The target is a DUF357 domain-containing protein.

Target sequence: MKDRIPREEIEKWLVKLKAELKKTKPLSKKGEELYRNIEAYIHDTEHFMKEGDFVKAWELVSFAWGLLEAGMELEALKK

Starting minibinder sequence: MSEEEEEDKKLIKLILIYTLKHFLPIFDDWIEENEGEDDEDDELIREKIEEALEKLENIPNDDPEAAMKVMYELKKELLKN

Here is the predicted structure of the unmutated complex.
Amino acid sequence: MKDRIPREEIEKWLVKLKAELKKTKPLSKKGEELYRNIEAYIHDTEHFMKEGDFVKAWELVSFAWGLLEAGMELEALKK
Amino acid sequence: MSEEEEEDKKLIKLILIYTLKHFLPIFDDWIEENEGEDDEDDELIREKIEEALEKLENIPNDDPEAAMKVMYELKKELLKN
């Protein structure tokens, strides 16, 4: 039975994401939108973790990381 | 096309690329916690994620619907196991 993503790994990546977001500042209105969206996806990740839907939580935390890194590459966000 | 519209379309593609790049490390950590037991299903999942990443890199920045379709198809395959 290897069809479940471990809760502990999702939590590890969620903690890392929160730490990186604390170091991050928006540089523009698009950056502010990305920042708020990252916060919303963190909240949603936590919601689905509580419900035991770890596949959904994995998708959401991965997407939140995608928002952060894309925002940094386009210079809408910075450390 | 304005620079702002070009950036928005590029942003969509970049978000999806970086999202997939984070799928792999989370998945690889899970495999390592199962003491390195790779079976055919685990290897197939990794190959599908890498294939989707390759597809995304080849999709033009001005076609976000094609990029979203790649993500949708990957999600369907991951839910099948």
């Amino acid at each position: 039975m290897k069809d479940r993503i471990p809760r502990e790994e999702i939590e590890k990546w969620l903690v890392k994401l929160k730490a990186e977001l604390k170091k991050t500042k928006p540089l523009s209105k698009k950056g502010e939108e990305l920042y708020r969206n990252i916060e919303a996806y963190i909240h949603d990740t936590e919601h689905f973790m509580k419900e035991g839907d770890f596949v959904k939580a994995w998708e959401l935390v991965s997407f939140a990381w995608g928002l952060l890194e894309a925002g940094m590459e386009l210079e809408a966000l910075k450390k | 096309m304005s620079e702002e519209e070009e950036e928005d379309k590029k942003l969509i593609k970049l978000i999806l690329i970086y999202t997939l790049k984070h799928f792999l490390p989370i998945f690889d950590d899970w495999i390592e916690e199962n003491e390195g037991e790779d079976d055919e299903d685990d290897e197939l999942i990794r190959e599908k994620i890498e294939e989707a990443l390759e597809k995304l890199e080849n999709i033009p920045n001005d076609d976000p619907e094609a990029a979203m379709k790649v993500m949708y198809e990957l999600k369907k395959e991951l839910l099948k196991n």

All complexes described here are computed models, and the binding outcomes drawn from them are predictions rather than measurements.

## Candidate 1: D39E

D39E lengthens an acidic side chain in a binder loop that has no stable contact with the target. The predicted effect is neutral, and the starting design is retained. E39 finds no lasting partner either, which probably explains the result, although binder W30 gains a contact with target I5.

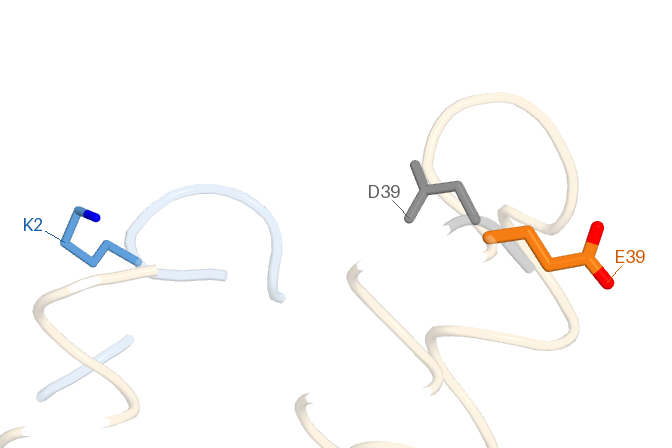
D39E near target K2, with the old side chain in gray, the new in orange and the target residue in blue. These views use one predicted model apiece and draw its polar contacts as dashes; some don't hold up in repeat predictions, and the text doesn't count them.

## Candidate 2: L14V/I15M/F23M

Three changes fall in the binder's first helix, where L14 touches target A70, E73 and L74, I15 touches F63, L67 and A70, and F23 touches W58, E59 and S62. The set is predicted to be tolerated but is not adopted. V14 keeps only A70, M15 exchanges A70 for G66, and M23 loses E59. New contacts from binder F27 and W30 to target W58 and I5, respectively, may compensate.

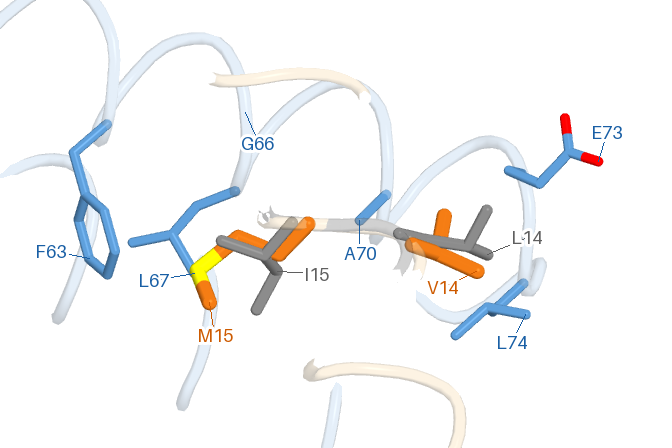
I15M and L14V beside target F63, L67, A70, E73 and L74.

## Candidate 3: L11Y/E33Y

Tyrosines replace two first-helix residues: L11, which rests against target L34, A70 and L74, and E33, which lies near the like-charged target E9. Predicted binding is essentially unchanged, so the starting design stays. Y11 loses A70 but reaches target K30 and A76, while Y33 has no persistent partner. The gains and losses may simply cancel.

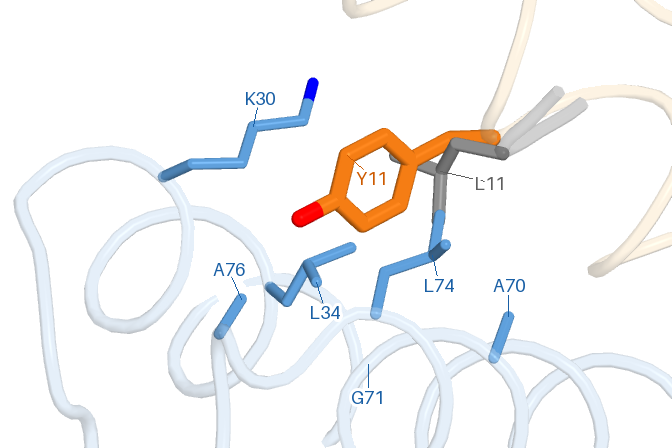
L11Y among target K30, L34, A70, L74 and A76.

## Candidate 4: H22Y/D42I

This pair alters binder H22, which contacts target S62 and W65 and hydrogen-bonds to E69, and D42, a second-helix residue without a regular partner. It is predicted to strengthen binding and becomes the best design so far.

Y22 preserves the histidine's interactions and also reaches target W13. I42 only grazes target R4, which now forms a salt bridge with binder D41. A longer aromatic side chain that can still donate a hydrogen bond plausibly suits this site, though the two changes are not tested separately.

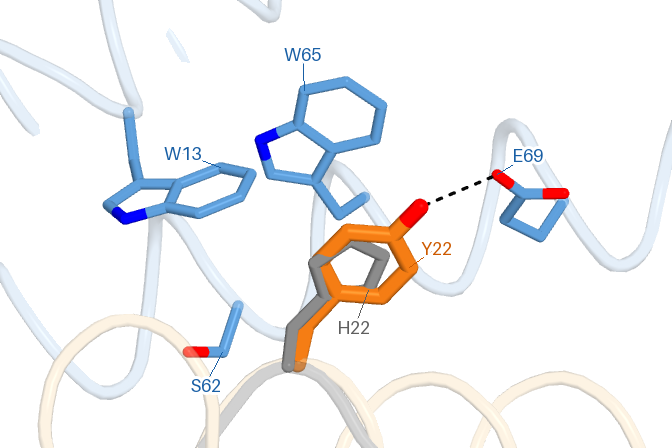
H22Y with target W13, S62, W65 and E69.

## Candidate 5: L14F

L14F puts an aromatic ring where the binder's leucine meets target A70, E73 and L74. It is predicted to be severely damaging and is discarded. No reliable bound arrangement emerges, so the cause is uncertain, but the rigid ring may fit poorly against this part of the target helix.

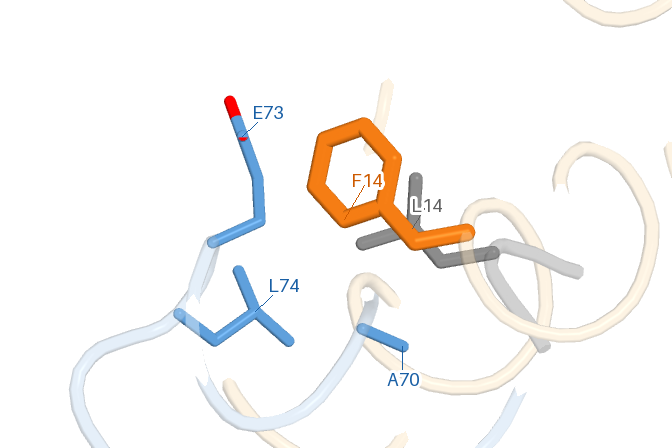
L14F facing target A70, E73 and L74.

## Candidate 6: F23L/L79K

Binder F23, which lies against target W58, E59 and S62, becomes leucine, while L79 in the third helix, which brushes target V55, becomes lysine. The predicted effect is negative, and the pair is set aside. L23 holds W58 and S62 but loses E59, and K79 makes no stable contact. Either change could be responsible.

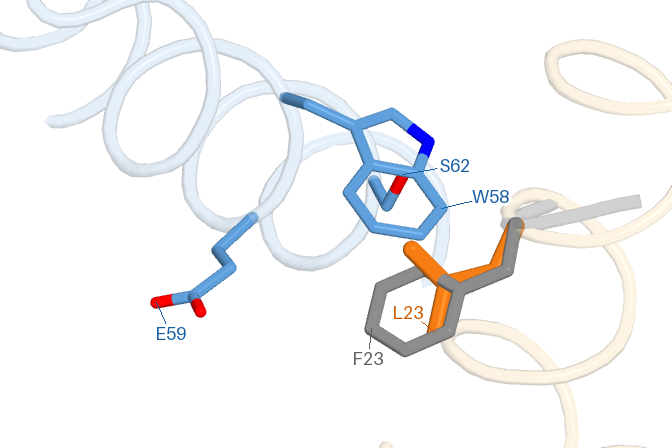
F23L beside target W58, E59 and S62.

## Candidate 7: E7G/D8E

These changes lie early in the first helix, where binder E7 lightly touches target L74 and D8 forms a salt bridge with target K30. They are predicted to weaken binding and are not kept. G7 still skims L74, but E8 no longer bridges to K30, and the bridge from binder D41 to target R4 also disappears. Lost charge pairing and glycine's low helix propensity may both contribute.

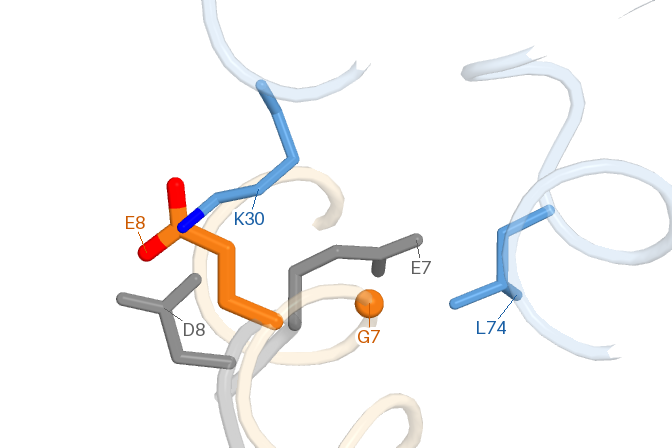
D8E and E7G near target K30 and L74.

## Candidate 8: F23V

F23V places a small, branched side chain at the binder position facing target W58, E59 and S62. The change is predicted to be damaging, leaving the best design so far as it was. The modelled complex is too uncertain to assign contacts, but valine may be too short to cover W58.

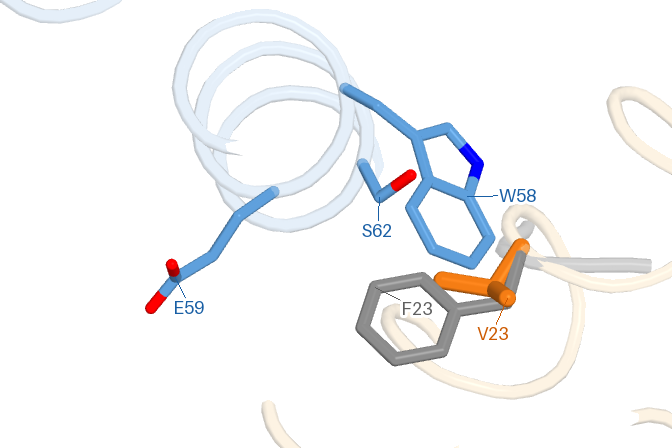
F23V with target W58, E59 and S62.

## Candidate 9: L14I

L14I moves the branch point of the binder side chain that contacts target A70, E73 and L74. It is predicted to weaken binding greatly, and leucine stays. There is no dependable model of the complex to explain why. Exact shape may matter more than hydrophobicity, yet branching near the backbone is an incomplete explanation, since valine is tolerated alongside other changes in candidate 2.

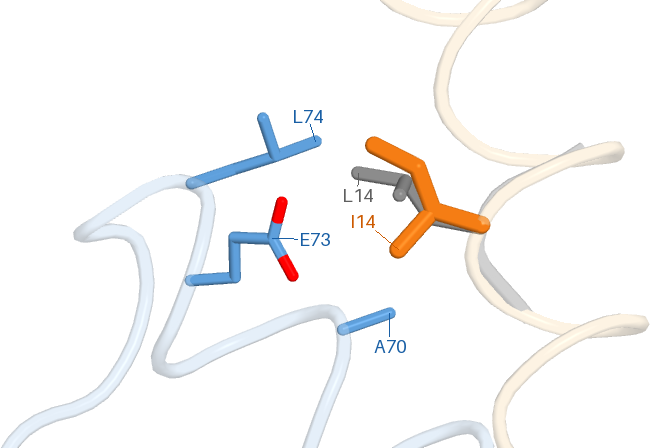
L14I facing target A70, E73 and L74.

## Candidate 10: W30M/N34Y

Methionine replaces binder W30, which contacts target R4, I5 and P6 and hydrogen-bonds to the R4 backbone. Tyrosine replaces N34, a binder loop residue with no lasting contact. The combination is predicted to be advantageous and is carried forward.

M30 retains I5 and P6 and reaches target I10 and W58, Y34 meets target M1, and binder F23 gains a backbone hydrogen bond with W58. The hydrogen bond to R4 is lost, as are its salt bridges with binder D39 and D41 and the contact between binder I45 and M1. Flexible methionine may allow closer nonpolar packing that outweighs these losses, although Y34 could share the credit.

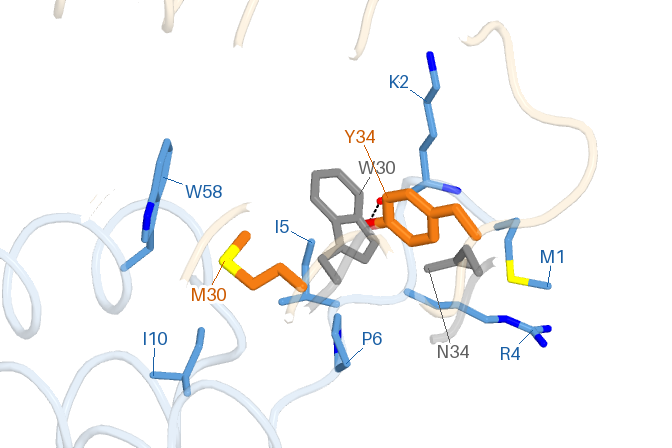
W30M and N34Y near target M1, R4, I5, P6, I10 and W58, with the old binder superimposed on the new pose.

## Candidate 11: L11R/E37Q

L11R introduces a charge where the binder now touches target K30, L34, A70 and L74, and E37Q neutralizes a loop residue with no regular partner. The predicted effect is strongly negative, and neither change is kept. The binder cannot be placed with confidence. A likely reason is that arginine suits neither the nonpolar patch nor the nearby positive K30, though E37Q may contribute.

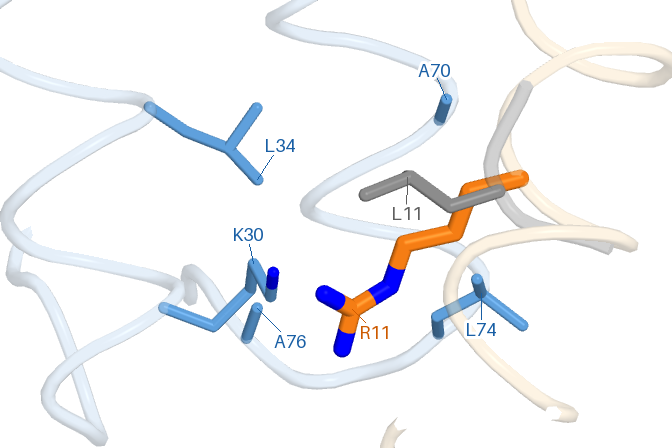
L11R among target K30, L34, A70 and L74, with the variant superimposed on the earlier design's pose.

## Candidate 12: F23L

F23L now appears alone, replacing a ring that contacts target W58, E59 and S62. It is predicted to strengthen binding and joins the best design so far. L23 keeps W58, S62 and the backbone hydrogen bond while losing E59, so the contacts do not explain the gain. The contrast with candidate 6 suggests either that L79K is harmful there or that W30M/N34Y alters what fits at position 23.

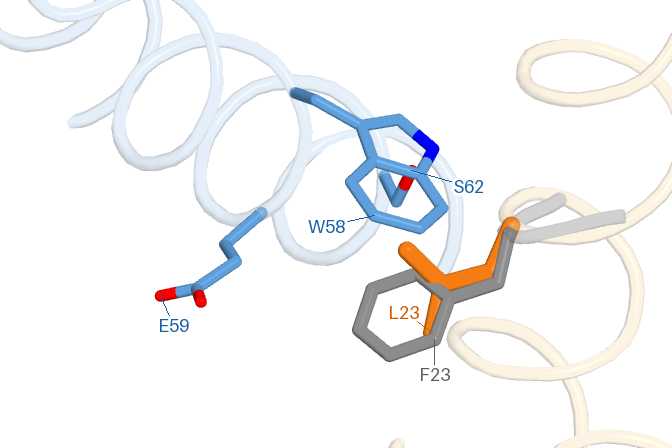
F23L against target W58, E59 and S62.

## Candidate 13: L11F

L11F enlarges the binder residue currently lying against target K30, A70 and L74. It is predicted to be highly damaging and is dropped. F11 keeps A70 and L74 and trades K30 for target L34 and G71, while the distant binder residues E33 and Y34 lose contact with target P6 and R4, respectively. The ring may shift the whole helix, but size alone cannot be the cause, given the tolerated tyrosine in candidate 3.

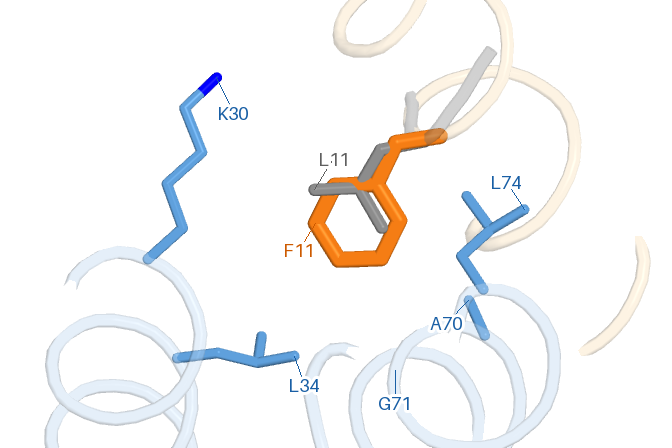
L11F among target K30, L34, A70, G71 and L74.

## Candidate 14: I45V/K75M/L79E

These changes span the binder's second and third helices. Beforehand, I45 touches target M1, K75 sits near the like-charged target K56, and L79 has no stable contact. The predicted effect is positive, and all three are adopted.

V45 still touches M1, and M75 lies against target E59. E79 forms a salt bridge with K56 and a backbone hydrogen bond with target K2, although it also approaches the acidic E59. Turning repulsion into attraction at K56 is a plausible source of the gain, but no single change is isolated.

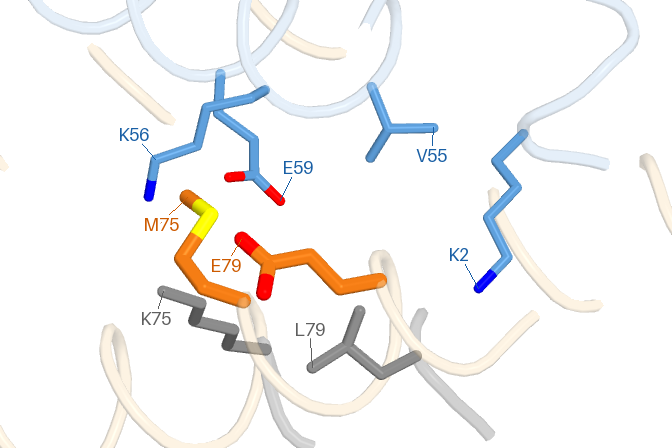
L79E and K75M near target K2, V55, K56 and E59.

## Candidate 15: Y18M/E33R

Y18M removes a binder ring that covers target G66, E69, A70 and E73 and hydrogen-bonds to E73, while E33R reverses a charge near target E9. Together they are predicted to weaken binding sharply and are rejected. No trustworthy complex results. Since arginine should complement E9, losing the tyrosine's broad face and hydroxyl seems the likelier cause.

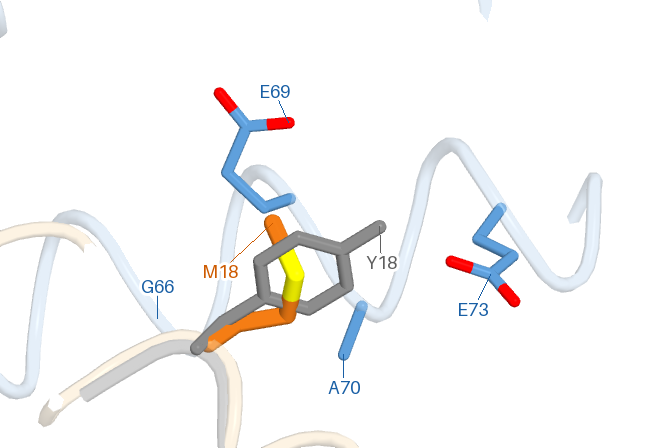
Y18M beside target G66, E69, A70 and E73, with the variant overlaid on the earlier design's pose.

## Candidate 16: Y22M/D29S

Methionine replaces binder Y22, which touches target W13, S62 and W65 and hydrogen-bonds to E69. Serine replaces binder D29, which pairs with target K12 and hydrogen-bonds to W13 near the like-charged E9. The pair is predicted to be damaging and is not retained. M22 loses E69, and S29 gives up K12 and W13 for a hydrogen bond with E9. That bond apparently does not repay the lost polar interactions.

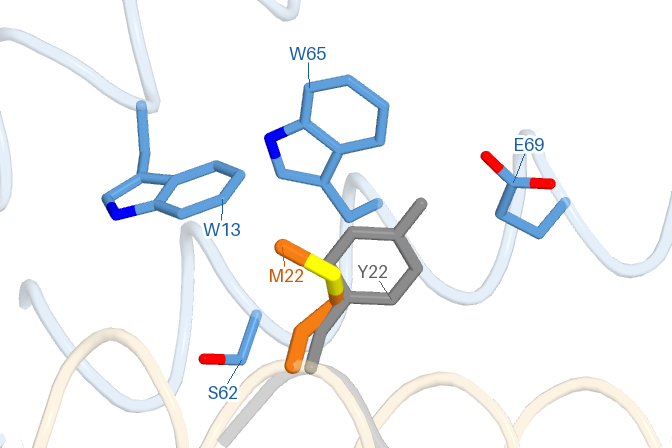
Y22M with target W13, S62, W65 and E69.

## Candidate 17: I15V/P25L

In the first helix, I15V shortens a side chain touching target F63, L67 and A70, and P25L replaces a proline against target W13. This candidate is predicted to be advantageous and becomes the best design so far. Both positions keep their partners, while binder M30 gains target E9 and binder D29 loses its hydrogen bond to W13. These contacts explain little. Removing proline may stabilize the helix, although its effect cannot be separated from that of I15V.

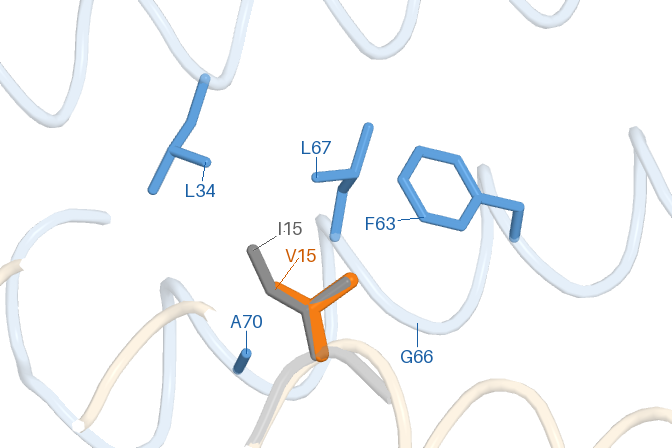
I15V among target L34, F63, G66, L67 and A70.

## Candidate 18: I26L/D29E

I26L reshapes a binder side chain touching target W13 and W58, and D29E extends the acid that bridges to target K12 beside E9 and W13. The predicted effect is negative, so neither is adopted. L26 adds a contact with E9, while E29 keeps the salt bridge and hydrogen-bonds to W13, still close to E9's negative charge. The contacts offer no clear reason for the decline.

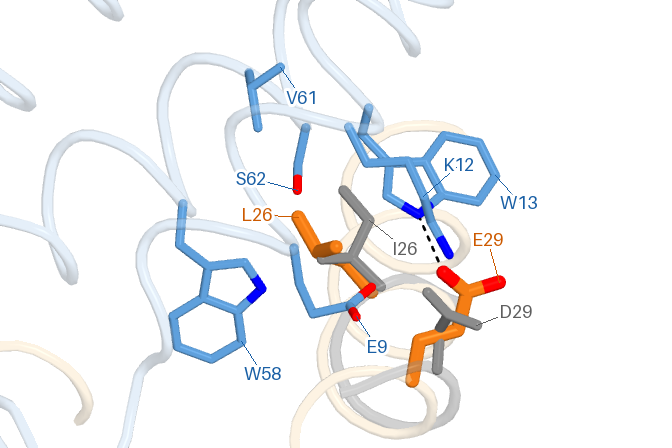
I26L and D29E near target E9, K12, W13 and W58.

## The resulting design

Candidate 17 is the best overall. It carries I15V/H22Y/F23L/P25L/W30M/N34Y/D42I/I45V/K75M/L79E, has a confidently modelled interface, and is predicted to bind far better than the starting design.

Final sequence: MSEEEEEDKKLIKLVLIYTLKYLLLIFDDMIEEYEGEDDEDIELVREKIEEALEKLENIPNDDPEAAMKVMYELMKELEKN

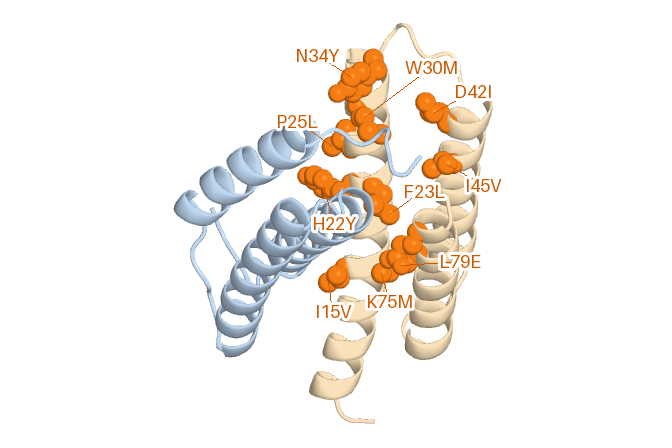
The final complex, with the target in pale blue, the binder in pale orange and side chains that differ from the start as orange spheres.

## What the predictions favor

The binder's first helix carries most of the interface. The predictions favor leucine at binder positions 11 and 14, against target A70 and L74, and a modest nonpolar side chain at 15, against F63 and L67. They favor tyrosine at 18 and 22, combining broad packing with hydrogen bonds to target E73 and E69, respectively. Leucine at 23 suits target W58 in the later designs.

Evidence from combined changes also supports binder L25 and I26 against target W13, and M30 against target I5 and P6. Around this core, the favored design pairs binder D8, D29 and E79 with target K30, K12 and K56, respectively, and places an uncharged methionine at 75.

The predictions disfavor arginine or phenylalanine at binder position 11, phenylalanine or isoleucine at 14, and valine at 23. Combinations that replace Y18 or Y22 with methionine, put glycine at 7, or lengthen D8 or D29 also fare poorly. Overall, the models favor closely fitted nonpolar side chains and hydrogen-bonding tyrosines along one helix, bordered by acids that meet the target's lysines.